Biochemist: The target is a PI3K/PI4K catalytic domain-containing protein from Actinomycetota: MTAPTPPFSRELDLLANGELGIVAQLVESSNIGFVLDATCGEEYGWAVYKPETGERPLHDFPPGLHAREEAAFLLSGYLGWRIVPPTVTRYDGPFGVGSLQWYVENDGMHYFPLLETRPDLHEQFRRMAVFDILTNNTDRKSGHVLLDADDHVWGIDHGLCFSAGPKLRTVIWDFAGEEIDGSLLAAVEPLMREVPDDVAALLDAEEVEALRRRASRLVRLPYFPHPRSHYHYPWPLI

The starting 69-residue minibinder is: MLLTFTSKEEALVYMRWLLRNKEKGMITVYDGKTGKELSIDELKQIIKEVEDDPNFDPKSMSMDVEFID

Backbone model:
Amino acid sequence: MTAPTPPFSRELDLLANGELGIVAQLVESSNIGFVLDATCGEEYGWAVYKPETGERPLHDFPPGLHAREEAAFLLSGYLGWRIVPPTVTRYDGPFGVGSLQWYVENDGMHYFPLLETRPDLHEQFRRMAVFDILTNNTDRKSGHVLLDADDHVWGIDHGLCFSAGPKLRTVIWDFAGEEIDGSLLAAVEPLMREVPDDVAALLDAEEVEALRRRASRLVRLPYFPHPRSHYHYPWPLI
Amino acid sequence: MLLTFTSKEEALVYMRWLLRNKEKGMITVYDGKTGKELSIDELKQIIKEVEDDPNFDPKSMSMDVEFID
Repeated sequence: MTAPTPPFSRELDLLANGELGIVAQLVESSNIGFVLDATCGEEYGWAVYKPETGERPLHDFPPGLHAREEAAFLLSGYLGWRIVPPTVTRYDGPFGVGSLQWYVENDGMHYFPLLETRPDLHEQFRRMAVFDILTNNTDRKSGHVLLDADDHVWGIDHGLCFSAGPKLRTVIWDFAGEEIDGSLLAAVEPLMREVPDDVAALLDAEEVEALRRRASRLVRLPYFPHPRSHYHYPWPLI
Repeated sequence: MLLTFTSKEEALVYMRWLLRNKEKGMITVYDGKTGKELSIDELKQIIKEVEDDPNFDPKSMSMDVEFID
């Protein structure tokens, strides 16, 4: 028996070890971000870099939102869901420590029009809704849902995840009341007992325990929840 | 909550979101200028009129949304 190639091994090697150059600054949002190129020999790719020094102070999140981006990637990989593009922490970025995430080429679509026109993608949206519940995502805007040329749905912008207290804000409520598929619950079930060490290392102890408890609640009550008020949406929604 | 729009495309995305949630019984929708509660059929008609209007001014419209407990 040969060991399989780890998922994203080329991308992760480039992100972790590549020489970085600034391509562009992202001009939108309160947090500063960049597109970088990463090169290693003949290997090349684009990545989104979010330095810690570019974070806006928030009362509900400590500094280091980049660690939460990496935790979301690691959790997505643990679940086998491929929701989050490959993401690492780099300490030697152009503006210091930050997250470096593989750039997803996409056509500029977002959750709302895709939901309406592409019913074949709805199972991927259900999976992302469960991921948002598990991560206690406070900012799943419609524009944080990307579609690539292979019809794979990616989630981005997980810096505001994993807070211990319930703060879920997502646009993905269209499956409320449905029973969650057994294959999704089977992937979640191990988290009831133990959060993976690499995810846990990026979070505080209270946040690790809260993740475990959210997993347990999903398995015990296996239905998509309903939003209760406008406070459960990440305004503005797009 | 008052919704306003910066483009025709944005207005249609939001109005279709409003329609879906009103059909599910999750929200009540009001015309933002008059305060009139809009029925499902009225919202559908407004969406069709906007779709068919190449000169729609997104600033001419606003919607007020209330979530049902």

Where do they meet?

Structural biologist: All structures and outcomes here are computed, not measured. The binder's first helix lies against target Phe112, Glu116, Asp174 and the stretch from Tyr233 to Ile238. Its strands reach target His230 and Trp235, and a loop touches Pro227. Residues numbered above 69 always belong to the target.

Biochemist: Does M26W raise, lower or preserve binding?

Structural biologist: Raises it, in the prediction. Met26, in the binder's loop, touches only Pro227. Tryptophan also reaches Trp173, Ala176 and His226, and that broader packing probably outweighs a lost salt bridge between Lys24 and Asp174. This variant becomes the incumbent, the design to beat.

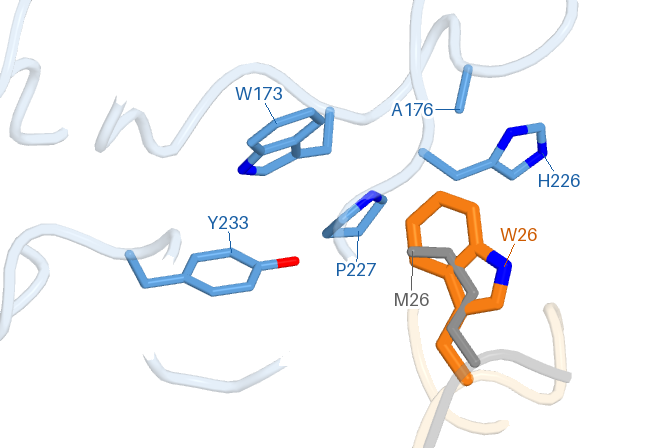
M26W near target Trp173, Ala176, His226 and Pro227, with the old side chain gray, the new one orange and target residues blue. The close-ups each come from a single predicted structure, whose polar contacts are dashed; the text counts only contacts that most of the models share.

Biochemist: Verdict on L3I+W17Q+R20E?

Structural biologist: Predicted to be severely detrimental, with no reliable pose. In the incumbent, Leu3 touches Trp235, Trp17 nestles among Phe112, Tyr233, Trp235 and Leu237, and Arg20 pairs with Glu116 and Asp174. Removing a large ring and putting acid beside acids both look costly, but the effects can't be separated.

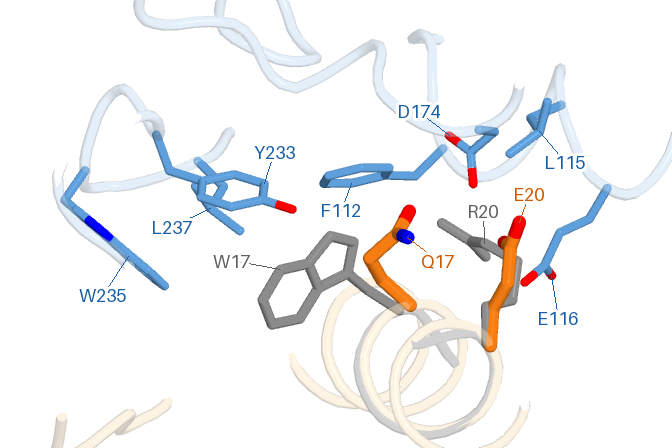
W17Q and R20E laid onto the earlier pose, near target Phe112, Glu116, Asp174 and Trp235.

Biochemist: What does L3V alone do?

Structural biologist: It sharply reduces predicted binding. Valine on the first strand still touches Trp235. Arg20 loses contact with Leu115, while Lys24 regains its salt bridge. Those shifts don't readily explain so large a drop.

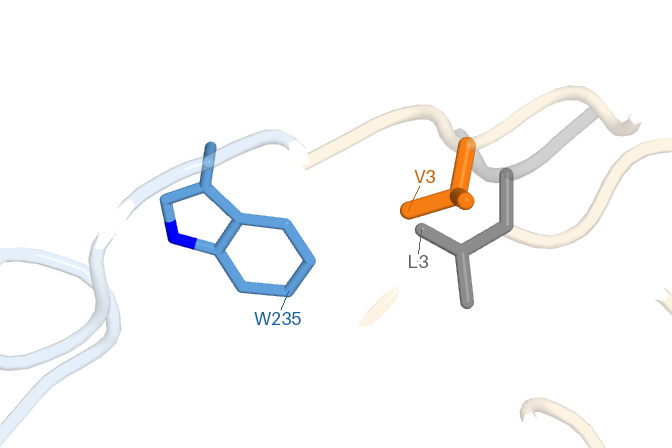
L3V beside target Trp235.

Biochemist: With Y14K, is the complex more or less stable?

Structural biologist: Much less stable, as modelled. Tyr14, on the first helix, lies against Leu237 and Ile238 and hydrogen-bonds to the Leu237 backbone. Lysine keeps only the Ile238 contact, and Trp17 loses Trp235. A flexible, charged chain seems ill suited to this hydrophobic patch.

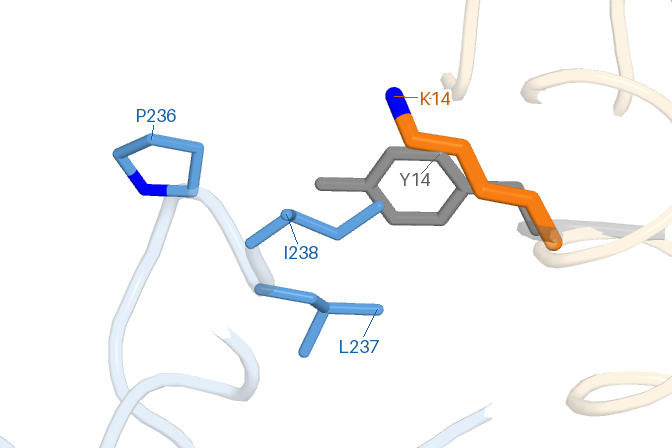
Y14K beside target Pro236, Leu237 and Ile238.

Biochemist: Is Y14F likely to be harmful?

Structural biologist: Yes, the predicted harm is large. Phenylalanine still meets Leu237 and Ile238 but lacks the hydroxyl for the backbone hydrogen bond. Trp17 again loses Trp235, though Val13 gains Pro113. Apparently the ring alone isn't enough.

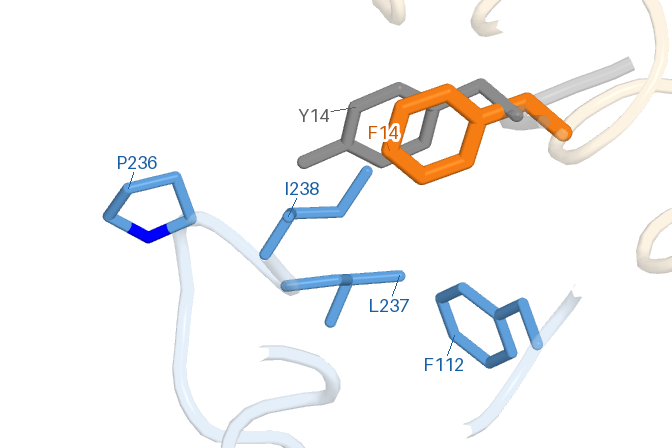
Y14F near target Phe112, Leu237 and Ile238.

Biochemist: How does W17F+N21W+F67S alter recognition?

Structural biologist: Predicted recognition worsens greatly, and no convincing pose emerges. The central Trp17 shrinks, bulk arrives where Asn21 grazes Tyr233, and the third strand loses the ring resting on Ser229, His230 and Tyr233. Any of these could contribute.

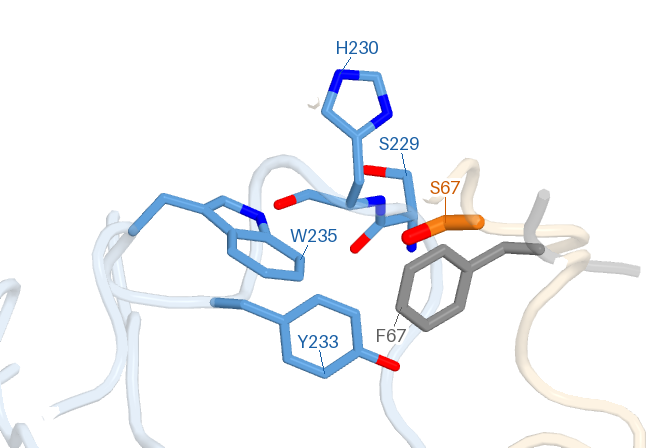
F67S near target Ser229, His230 and Tyr233.

Biochemist: Does E9Y strengthen or weaken binding?

Structural biologist: It is expected to strengthen it. Glu9, on the first helix, has no lasting target contact, whereas tyrosine hydrogen-bonds to His110, plausibly thanks to its longer reach. Met1 also picks up contact with His230. E9Y joins M26W in the incumbent.

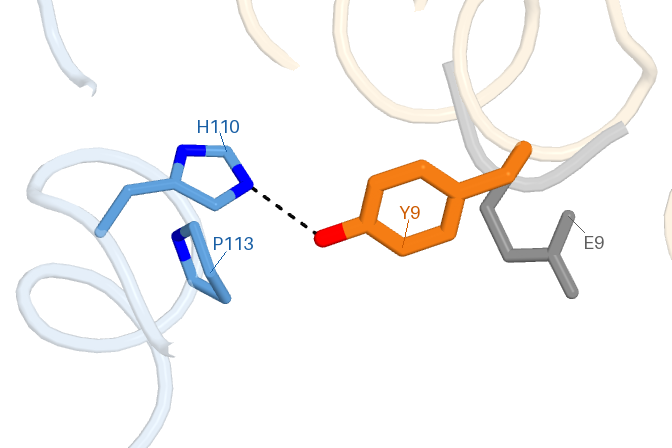
E9Y beside target His110 and Pro113.

Biochemist: Your verdict on L3N+E10L+F67Y?

Structural biologist: Highly detrimental in the prediction, which can't place the binder with confidence. Polar asparagine replaces the leucine against Trp235, Glu10 loses its charge near Ile238, and Phe67 gains a hydroxyl. The blame can't be assigned to one.

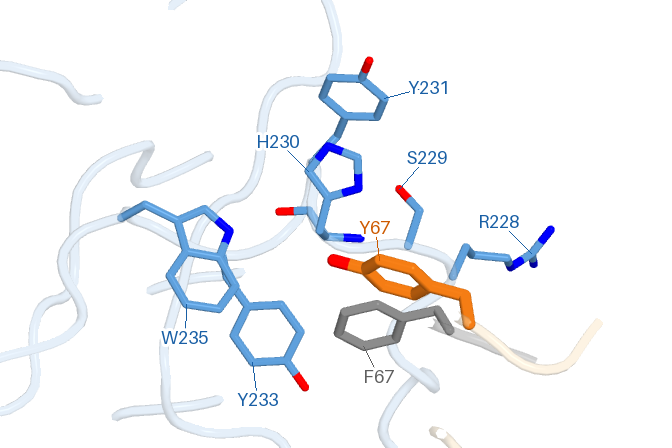
F67Y laid onto the earlier pose, near target Ser229, His230 and Tyr233.

Biochemist: Summarise the consequence of E10S.

Structural biologist: Greatly reduced predicted binding. Glutamate and serine at this helix position both just brush Ile238, so the contacts offer no explanation.

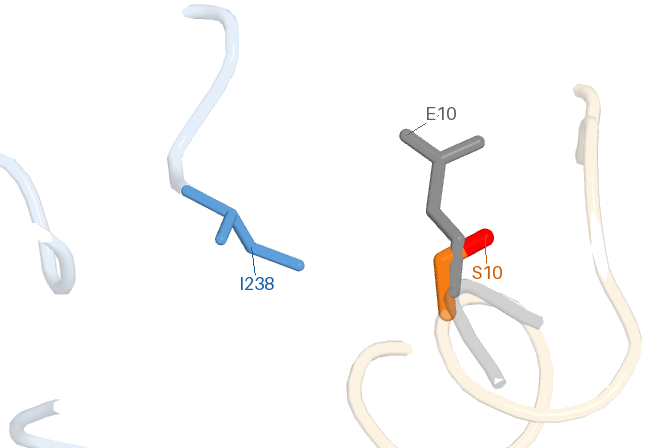
E10S near target Ile238.

Biochemist: Would V13M+L18M+N21T make the complex more or less stable?

Structural biologist: More stable, by prediction. Met13 keeps valine's contacts with His110, Phe112 and Ile238 and adds Pro113. Position 18 makes no sustained contact either way, and Thr21 skims Tyr233 as asparagine does. Methionine's longer hydrophobic chain at 13 is a plausible cause, but it isn't tested alone. All three enter the incumbent.

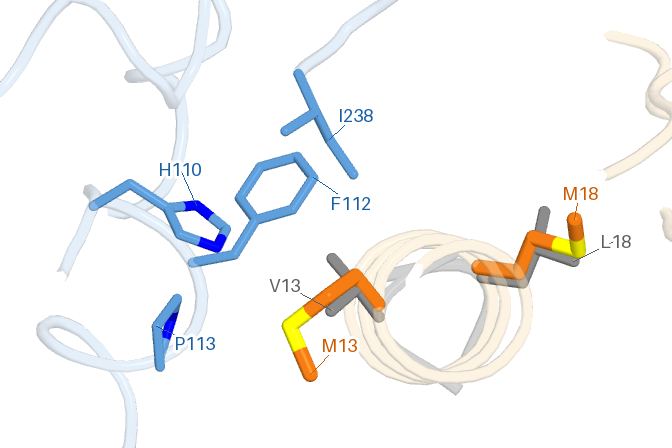
V13M and L18M, with target His110, Phe112, Pro113 and Ile238.

Biochemist: Is M1Y likely to hurt?

Structural biologist: Yes, it is predicted to. Tyrosine on the first strand meets His230 and Trp235 just as methionine does. The stiffer ring may fit less well, though the contacts don't show why.

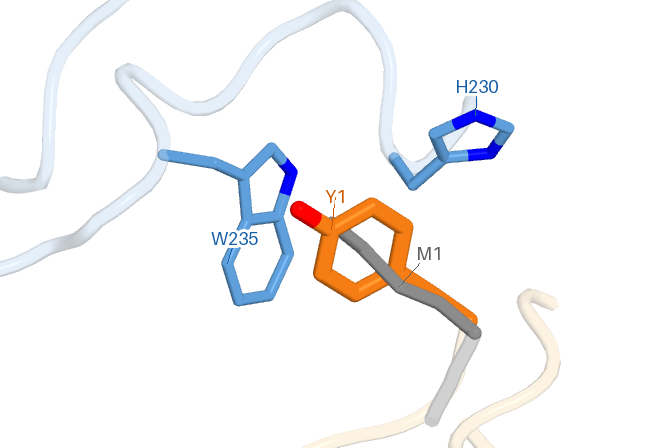
M1Y beside target His230 and Trp235.

Biochemist: What happens to recognition with R16E+K24A+F67L?

Structural biologist: It deteriorates badly in the model, and the binder adopts a different pose. Positions 16 and 24 let go of Glu116 and Asp174, while Leu67 lands on Pro94 and Phe95, away from phenylalanine's partners. Losing two positive charges near target acids may contribute, as may losing the ring.

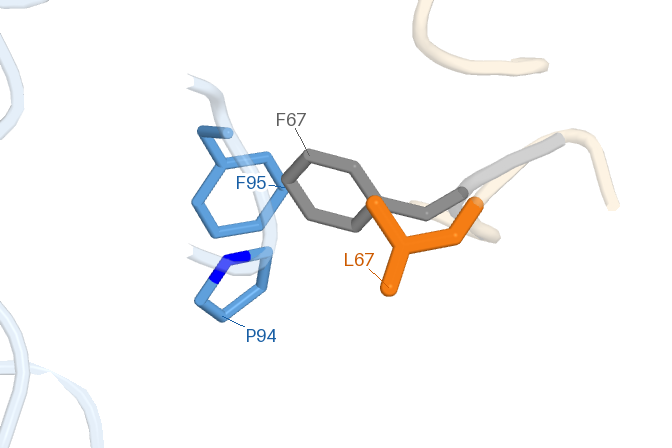
F67L near target Pro94 and Phe95, with the old binder laid onto the new pose.

Biochemist: Does Y14L+R16K+F67D raise or lower binding?

Structural biologist: Lowers it, as computed. Tyr14 in this incumbent also touches Trp235, but leucine retains only Leu237, without the hydrogen bond. Lys16 forms a salt bridge with Glu116 while Arg20 loses its own. Asp67 hydrogen-bonds to His230 but gives up Tyr233. The new polar contacts seem not to cover the combined losses.

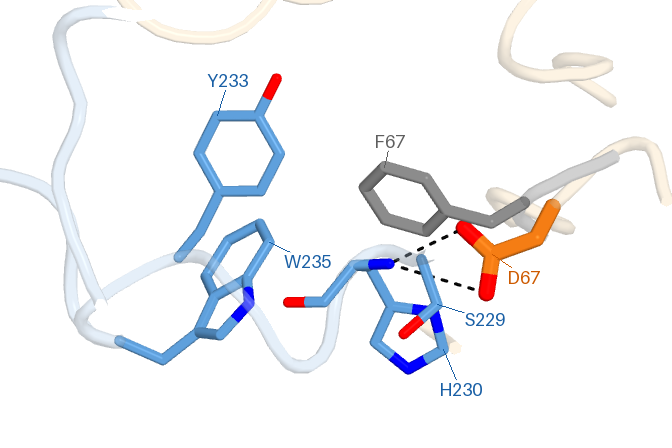
F67D near target Ser229, His230 and Tyr233.

Biochemist: And the verdict on E10R+Y14R+R16P?

Structural biologist: Predicted to be very detrimental, leaving no trustworthy pose. The charge at 10 reverses, Tyr14's ring and hydroxyl go, and proline replaces the arginine against Glu116. Proline may also distort the helix, but no mutation is isolated.

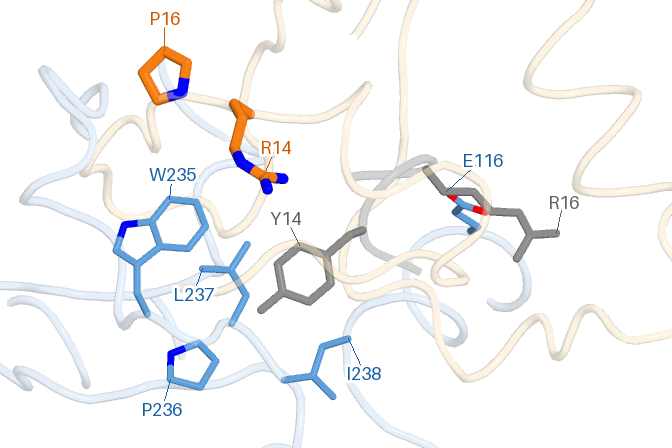
Y14R and R16P laid onto the earlier pose, near target Glu116, Trp235, Leu237 and Ile238.

Biochemist: What does Y14F do in the present incumbent?

Structural biologist: It reduces predicted binding, less drastically than before. Phenylalanine keeps Leu237 and Ile238 but loses Trp235 and the backbone hydrogen bond. A penalty in both backgrounds suggests that the hydroxyl matters.

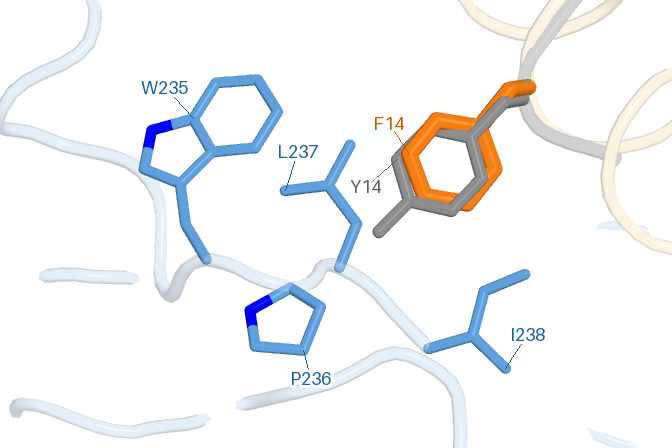
Y14F beside target Trp235, Leu237 and Ile238.

Biochemist: How stable is the complex with the reversion Y9E?

Structural biologist: Less stable, as modelled. The His110 hydrogen bond disappears and glutamate finds no steady partner, consistent with the earlier gain from tyrosine.

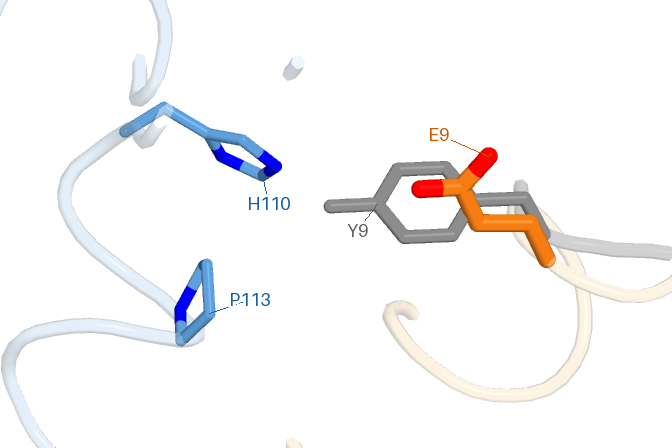
Y9E near target His110 and Pro113.

Biochemist: Is Y9W likely to be harmful?

Structural biologist: Yes, the prediction is weaker binding. Tryptophan rests against His110 and Ile238 but makes no hydrogen bond, and Met13 loses His110. Aromatic bulk apparently can't replace a well-placed hydroxyl.

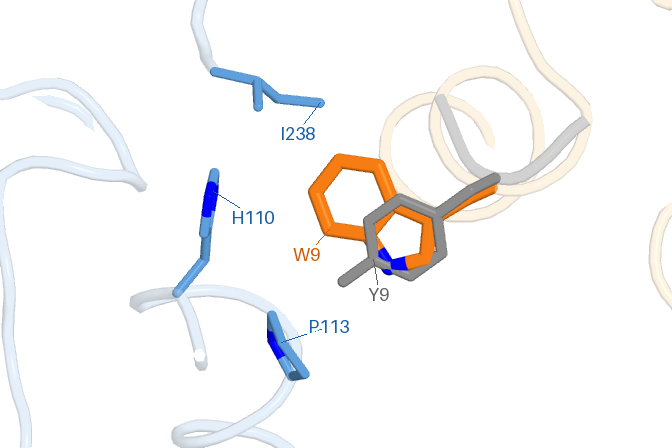
Y9W near target His110, Pro113 and Ile238.

Biochemist: Which design is best overall?

Structural biologist: The one carrying E9Y+V13M+L18M+N21T+M26W, which is predicted to bind far better than the start, with a confidently modelled interface: MLLTFTSKYEALMYMRWMLRTKEKGWITVYDGKTGKELSIDELKQIIKEVEDDPNFDPKSMSMDVEFID

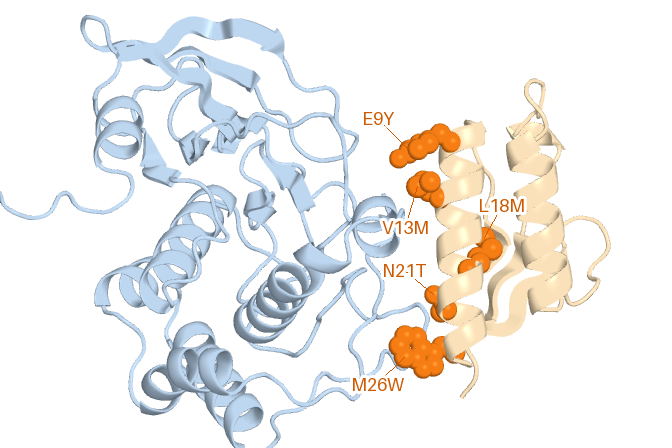
The final complex, with the target pale blue, the binder pale orange and side chains that differ from the start as orange spheres.

Biochemist: So what does this target want from a binder?

Structural biologist: The predictions favor a hydrophobic helix face with precisely placed polar groups. That means tyrosine at 14 for the Leu237 backbone, tyrosine at 9 for His110, and, in the loop, tryptophan at 26 against Trp173, Ala176, His226 and Pro227. On the first strand, Met1 and Leu3 suit target Trp235.

The favored design also has Met13 and Trp17 around Phe112, Phe67 against His230 and Tyr233, and positive Arg16, Arg20 and Lys24 facing Glu116 and Asp174. These are only changed in combinations, so their individual worth is less certain.

The predictions argue against removing either tyrosine hydroxyl, shortening Leu3, putting tyrosine at 1 or swapping Glu10 for serine. More tentatively, they discourage shrinking Trp17 or Phe67 and placing acids opposite the target's own.